# Fitting a helical minibinder to a DUF6036 protein

A surface that mixes nonpolar side chains with exposed loop backbone poses a double problem: a binder must cover the greasy groups without stranding polar ones that would otherwise bond to water. The site here, on a DUF6036 domain-containing protein from Bacteria candidate phyla, was such a surface.

Target sequence: MNMFVKIFKVFNDAKVKYLVIGGVAVNLHGYPRFTGDLDVLLFLNKENLSRVDVVMKKLGYSERLPVSIMNLSDGEQVKKWVKEKNFKAFTFNPPEHELLQIDIVIEESLKFEQFYGKKLMKEFSGVKIPVVSLGDLIQMKKKTGRSKDEDDLQVLKHLSQL

Starting minibinder, 90 residues: MSYEEYLEEIEKLQRKAQRVAERRIEGLSSNEEILKDFQEIKEELQELREEVSDDEDFRELKYLIEEFLFILEFFIQNFAEAIEEERKKQ

Backbone model:
Amino acid sequence: MNMFVKIFKVFNDAKVKYLVIGGVAVNLHGYPRFTGDLDVLLFLNKENLSRVDVVMKKLGYSERLPVSIMNLSDGEQVKKWVKEKNFKAFTFNPPEHELLQIDIVIEESLKFEQFYGKKLMKEFSGVKIPVVSLGDLIQMKKKTGRSKDEDDLQVLKHLSQL
Amino acid sequence: MSYEEYLEEIEKLQRKAQRVAERRIEGLSSNEEILKDFQEIKEELQELREEVSDDEDFRELKYLIEEFLFILEFFIQNFAEAIEEERKKQ
Repeated sequence: MNMFVKIFKVFNDAKVKYLVIGGVAVNLHGYPRFTGDLDVLLFLNKENLSRVDVVMKKLGYSERLPVSIMNLSDGEQVKKWVKEKNFKAFTFNPPEHELLQIDIVIEESLKFEQFYGKKLMKEFSGVKIPVVSLGDLIQMKKKTGRSKDEDDLQVLKHLSQL
Repeated sequence: MSYEEYLEEIEKLQRKAQRVAERRIEGLSSNEEILKDFQEIKEELQELREEVSDDEDFRELKYLIEEFLFILEFFIQNFAEAIEEERKKQ
């Protein structure tokens, strides 16, 4: 089973509330390009983060920082990290025999419900995948300013007019 | 082939897949043509997968191939479904 499909299936079976963004979302919206990581937004309440904690341990993933994923449930602390430490992503490192890194994009996760309300549900091999809307993906890409993101922007804008 | 030569071949297939996606965006090809082209790219990529060594030095190439196959299979499924929807409208 492909590692992306495995992660999505495990998240779905555990009822994790998540949203696929970033490079994988570009692919799922119709433009093939290599991705390095799986980027997601999470609903940052204690119940959802507890489900993520259980699932990631089962998958053999570990937090990159010596901080539990559960700390993301403190909204005031998270806002402070974003503002004062430029904290952009909470990263899970793969187990030794895997290469796929999983990033929780922090600032956008504080607005999870806004993005999630506009999600698109994609399906592959019976696995349903909640994907950020094309409009929101475009706005996220505008904020980064990287040259790779500029190429994505041109294609995504054309896709939005189909 | 060397690692770099395999990577170059995989990157050529990515660019080919990108050109197929661009023809779809521009409305220059039918869903049937797009599906066929993605299927050909998938077949070429599967041949590369069989050629690439199981040696640890090639592990990253194997992962890249498997992720690319996931995306191609996703596109193939989508275009197959679109073709079926077109037939229902007729």

Every structure was modelled, and every effect on binding came from a calculation on the interface rather than from an experiment.

Binder helix 1 lay along the target loop from Tyr31 to Phe34. Helix 3 ran from target Leu99, past that same loop, to target Phe124. Each candidate was made by changing binder residues in the best design so far.

## The Leu99 patch and the Phe34 loop

The first candidate changed tyrosine 63 to tryptophan, glutamate 66 to phenylalanine and glutamate 73 to arginine, and was computed to be unfavorable. Trp63 added target Leu100 to its Leu99 contact, while Phe66 rested against target Asn2 without the earlier backbone hydrogen bond. Arg73 only grazed target Phe124, and binder Gln77 lost its hydrogen bonds to the backbone on either side of that residue. These losses may have outweighed the new packing.

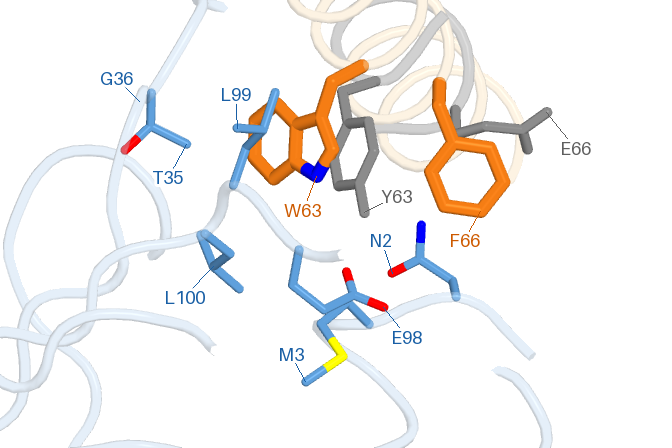
Tyrosine 63 to tryptophan and glutamate 66 to phenylalanine near target Asn2, Leu99 and Leu100, with old side chains gray, new ones orange and target residues blue. These views use one predicted model apiece and draw its polar contacts as dashes; the discussion ignores those that don't recur across predictions.

Changing serine 2 to threonine, glutamine 14 to phenylalanine and glutamate 60 to leucine was expected to hurt. Phe14 reached target Pro32 but could not replace glutamine's hydrogen bond to the target Phe34 backbone. Leu60 scarcely met target Leu99, binder Ala17 lost target Pro32, and position 2 stayed off the interface. The starting design was retained.

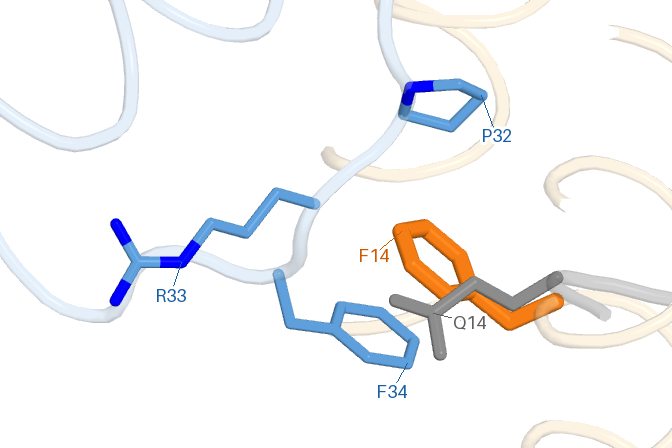
Glutamine 14 to phenylalanine beside target Pro32, Arg33 and Phe34.

Tyrosine 63 to phenylalanine, made alone, was computed to be favorable and was carried forward. The ring kept target Leu99 and gained Gly36 and Leu100, while binder Phe70 picked up target Leu28. Burying an unpaired hydroxyl is costly, so removing it probably let the ring settle closer to the leucines.

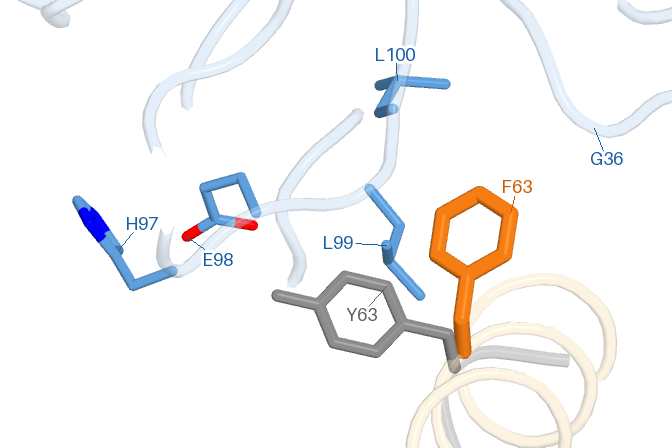
Tyrosine 63 to phenylalanine beside target Gly36, Leu99 and Leu100.

## The center, around Asn27 and Thr35

The next candidate combined glutamate 22 to serine, glutamate 67 to glutamine and phenylalanine 75 to alanine, and was expected to hurt greatly. Ser22 lost the hydrogen bond to target Tyr31. Glu67 had bonded to the backbone of target Thr35 and Gly36, whereas Gln67 bonded only to Thr35. Ala75 kept target Pro32 but gave up Asn27, Gly30 and Tyr31. Together the changes apparently loosened the hold on the whole loop.

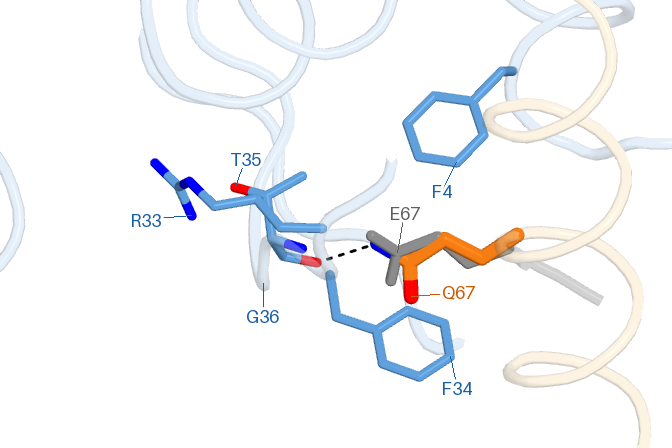
Glutamate 67 to glutamine near target Phe4, Thr35 and Gly36.

Glutamine 14 to methionine with glutamate 67 to histidine was expected to help, and both changes were kept. Met14 exchanged the hydrogen bond to target Phe34 for added contact with Pro32. His67 gave up the bond to target Gly36, retained that to Thr35, formed one to Asn27 and lay against Phe34. A ring able both to pack and to hydrogen-bond plausibly suited this mixed surface, although neither change was tested alone.

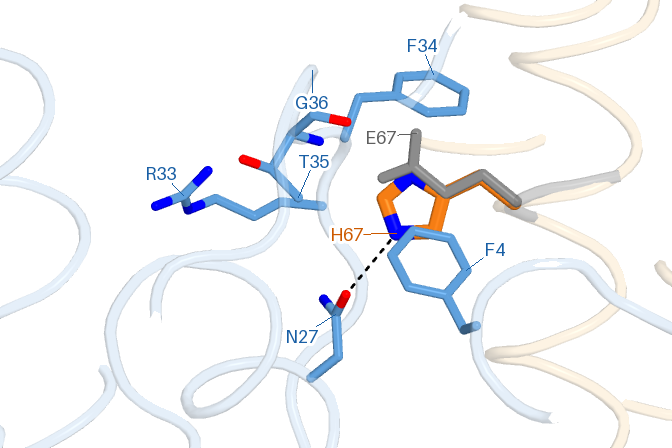
Glutamate 67 to histidine among target Phe4, Asn27, Phe34 and Thr35.

## Helix 3, from Phe34 toward Phe124

Phenylalanine 74 to tyrosine was computed to be neutral and was not adopted. Tyr74 hydrogen-bonded to the backbone of target Leu28 but lost Lys122, and binder Phe70 lost target Leu28. The gain and losses may have cancelled.

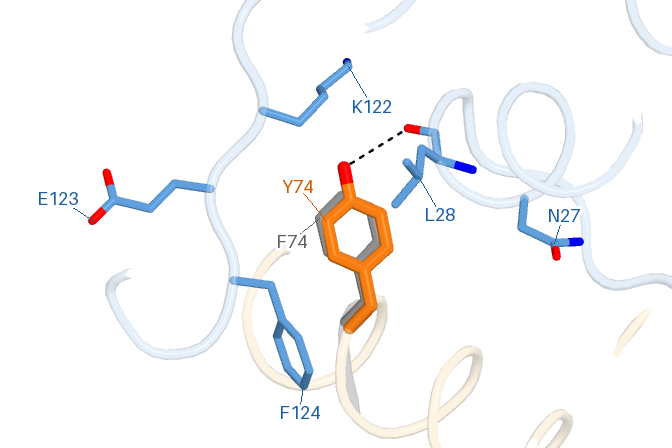
Phenylalanine 74 to tyrosine near target Leu28, Lys122 and Phe124.

Together, arginine 59 to glutamine, phenylalanine 68 to tyrosine and phenylalanine 70 to tyrosine were computed to be strongly unfavorable. The binder could not be placed reliably, leaving no new contacts to interpret. Phe68 had touched target Phe34, and Phe70 had sat among target Phe4, Val5, Leu28 and Phe124, so hydroxyls in nonpolar surroundings were one possible cause.

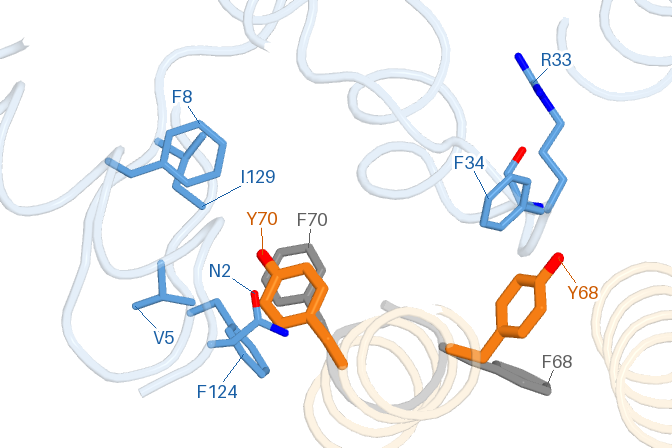
Phenylalanines 68 and 70 to tyrosine, with target Val5, Phe34 and Phe124.

Leucine 64 to arginine with glutamate 66 to aspartate was expected to make little difference, and was set aside. Arg64 still leaned on target Phe34, perhaps through its hydrocarbon stem. Asp66 preserved the bond to target Asn2, which used the binder's backbone.

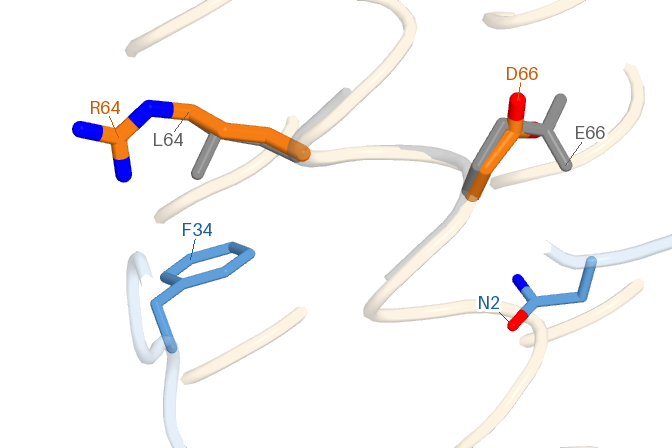
Leucine 64 to arginine and glutamate 66 to aspartate, with target Asn2 and Phe34.

A candidate carrying leucine 64 to phenylalanine, isoleucine 71 to valine and glutamate 73 to proline was expected to hurt badly. Each changed position kept its partners, but binder Gln77 lost target Phe124 and its hydrogen bond to the Ser125 backbone. Proline lacks the amide hydrogen that a helix needs, and may have distorted the following turn.

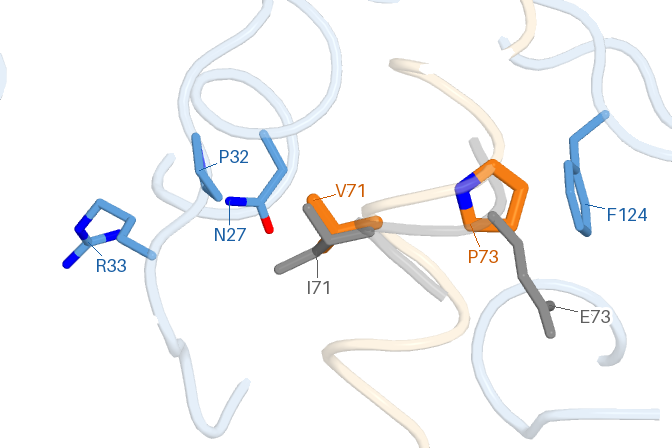
Isoleucine 71 to valine and glutamate 73 to proline, with target Asn27, Pro32 and Phe124.

For alanine 17 to arginine, histidine 67 to methionine and glutamate 73 to alanine, the computed effect was highly unfavorable. No dependable model of the complex emerged. Arginine may have crowded target Pro32, where the small Ala17 had fitted, and methionine could not be expected to reproduce histidine's hydrogen bonds.

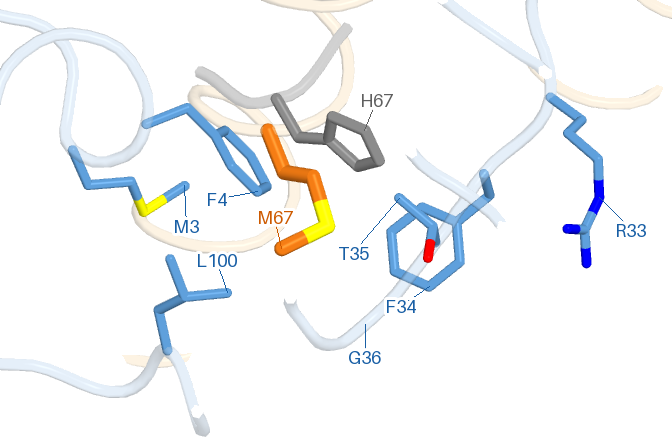
Histidine 67 to methionine near target Phe4, Phe34 and Thr35.

## The His97 edge and the Pro32 to Phe34 stretch

Changing phenylalanine 38 to tyrosine, arginine 59 to methionine and glutamate 60 to tyrosine was computed to be favorable, and this became the best design so far. Arg59 had touched only target Leu99, whereas Met59 also reached His97. Tyr60 lay against target Leu99, which Glu60 had by then merely brushed, and binder Phe63 gained target Met3. Tyr38 made no lasting contact. Uncharged side chains probably covered the leucine better, though the individual contributions were not separated.

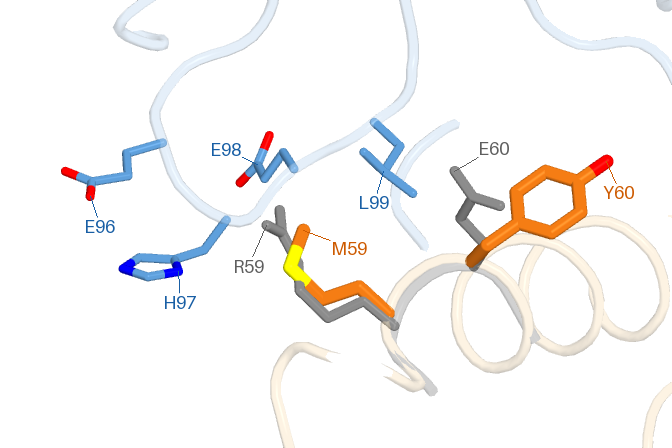
Arginine 59 to methionine and glutamate 60 to tyrosine beside target His97 and Leu99.

On its own, phenylalanine 75 to valine was expected to hurt. The ring had spanned target Gly30, Tyr31 and Pro32, while valine hardly reached Gly30. This position seemed to need a large side chain to cover the loop.

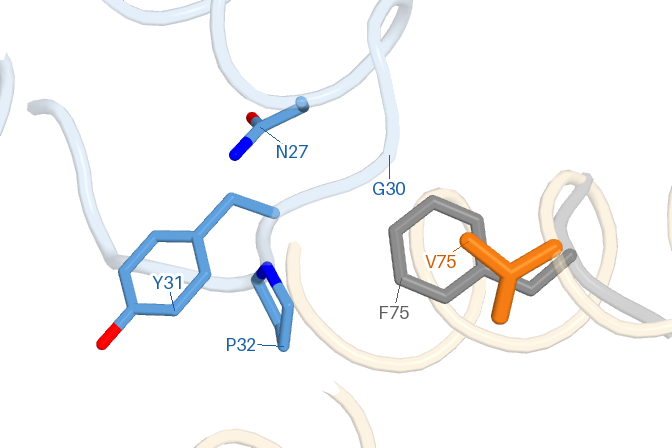
Phenylalanine 75 to valine opposite target Gly30, Tyr31 and Pro32.

Tyrosine 60 to valine with phenylalanine 68 to tyrosine was computed to be unfavorable. Val60 still met target Leu99 and Tyr68 still met target Phe34, but binder Ile10 and Met14 both lost that phenylalanine, and Met14 also lost target Arg33. The added hydroxyl may have disturbed the seating of helix 1, although the smaller residue at 60 could have contributed.

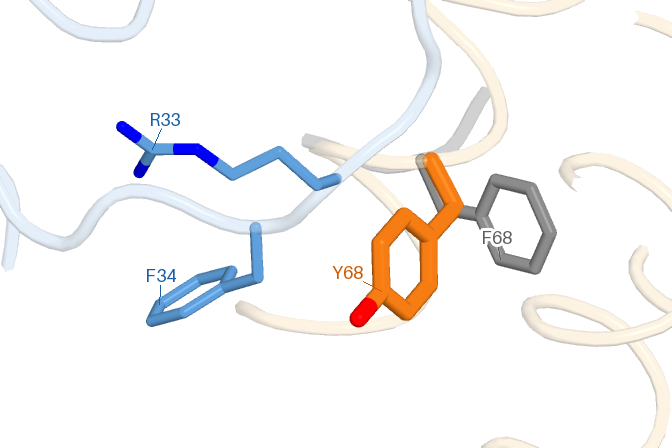
Phenylalanine 68 to tyrosine beside target Arg33 and Phe34.

Isoleucine 71 to valine, now made alone, was expected neither to help nor to hurt, so isoleucine stayed. Valine kept target Asn27 and Pro32, though binder His67 lost its bond to target Thr35. This tolerance suggested that Pro73 or Phe64 lay behind the large penalty when they accompanied Val71.

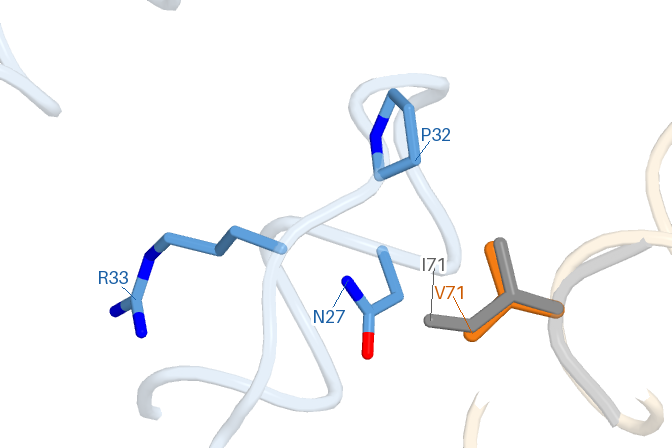
Isoleucine 71 to valine near target Asn27 and Pro32.

## The rim around Leu28 and Lys122

Glutamate 26 to histidine with phenylalanine 74 to tyrosine was computed to be about neutral, and neither was kept. His26 made a new contact with target His158, and Tyr74 again bonded to the target Leu28 backbone. Binder Glu22, however, lost its hydrogen bond to target Tyr31, possibly offsetting both.

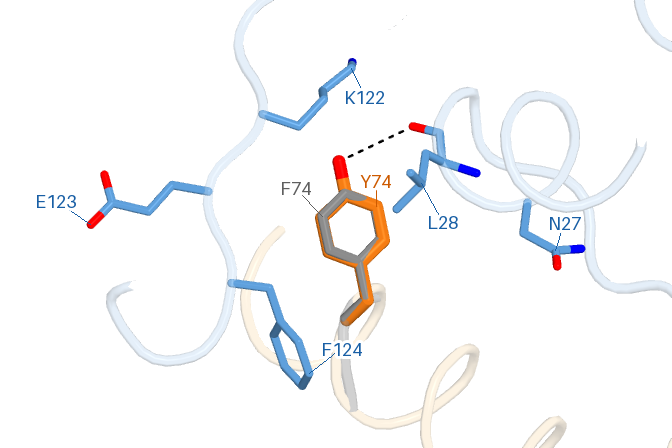
Phenylalanine 74 to tyrosine with target Leu28, Lys122 and Phe124.

Changing glutamate 66 to methionine, glutamate 73 to serine and phenylalanine 74 to tyrosine was expected to leave binding much the same. Met66 added packing against target Asn2, Met3 and Phe4, Ser73 kept target Phe124, and Tyr74 bonded to target Leu28, while binder Phe63 lost target Met3. The contacts did not explain why these additions brought no benefit.

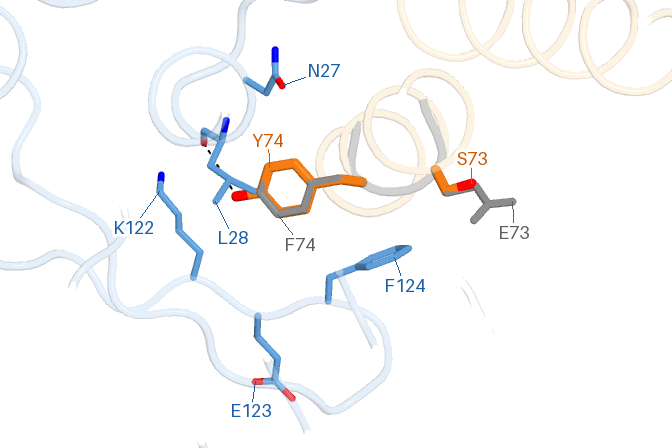
Phenylalanine 74 to tyrosine and glutamate 73 to serine near target Leu28, Lys122 and Phe124.

## The whole interface

The best design overall carried Met14, Tyr38, Met59, Tyr60, Phe63 and His67. It was computed to be far more favorable than the start, and its interface was predicted with confidence.

Final sequence: MSYEEYLEEIEKLMRKAQRVAERRIEGLSSNEEILKDYQEIKEELQELREEVSDDEDFMYLKFLIEHFLFILEFFIQNFAEAIEEERKKQ

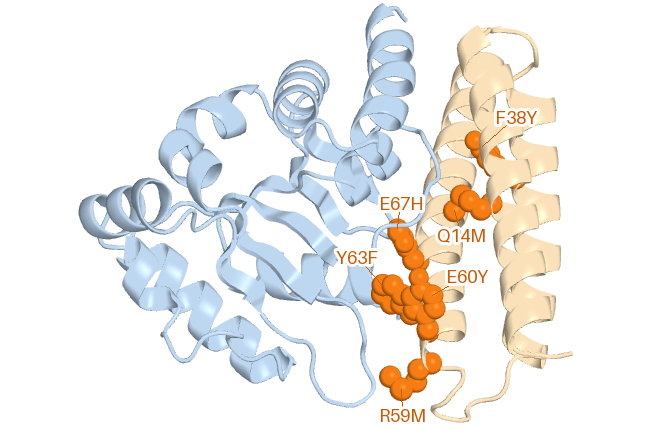
The final complex, with the target pale blue, the binder pale orange and side chains that differ from the start as orange spheres.

The predictions favored nonpolar cover with selectively placed hydrogen bonds. Around target Leu99, they preferred phenylalanine to tyrosine at binder position 63, and a combination including the uncharged Met59 and Tyr60. At the central loop they favored Met14 paired with His67, whose polar ring bonded to target Asn27 and Thr35, and a large ring at 75 over target Gly30 to Pro32. The best design also retained plain phenyl rings at 68 and 70, a small Ala17, and hydrogen bonds from Gln18, Glu22 and Gln77.

Binder positions 64, 66, 71 and 74 accepted some substitutions without predicted gain, even when these added a hydrogen bond. The clearest change to avoid was shrinking Phe75. On the weaker evidence of combined changes, the predictions also argued against hydroxyls on the rings at 68 and 70, bulk at 17, loss of hydrogen bonding at 67, and proline within helix 3.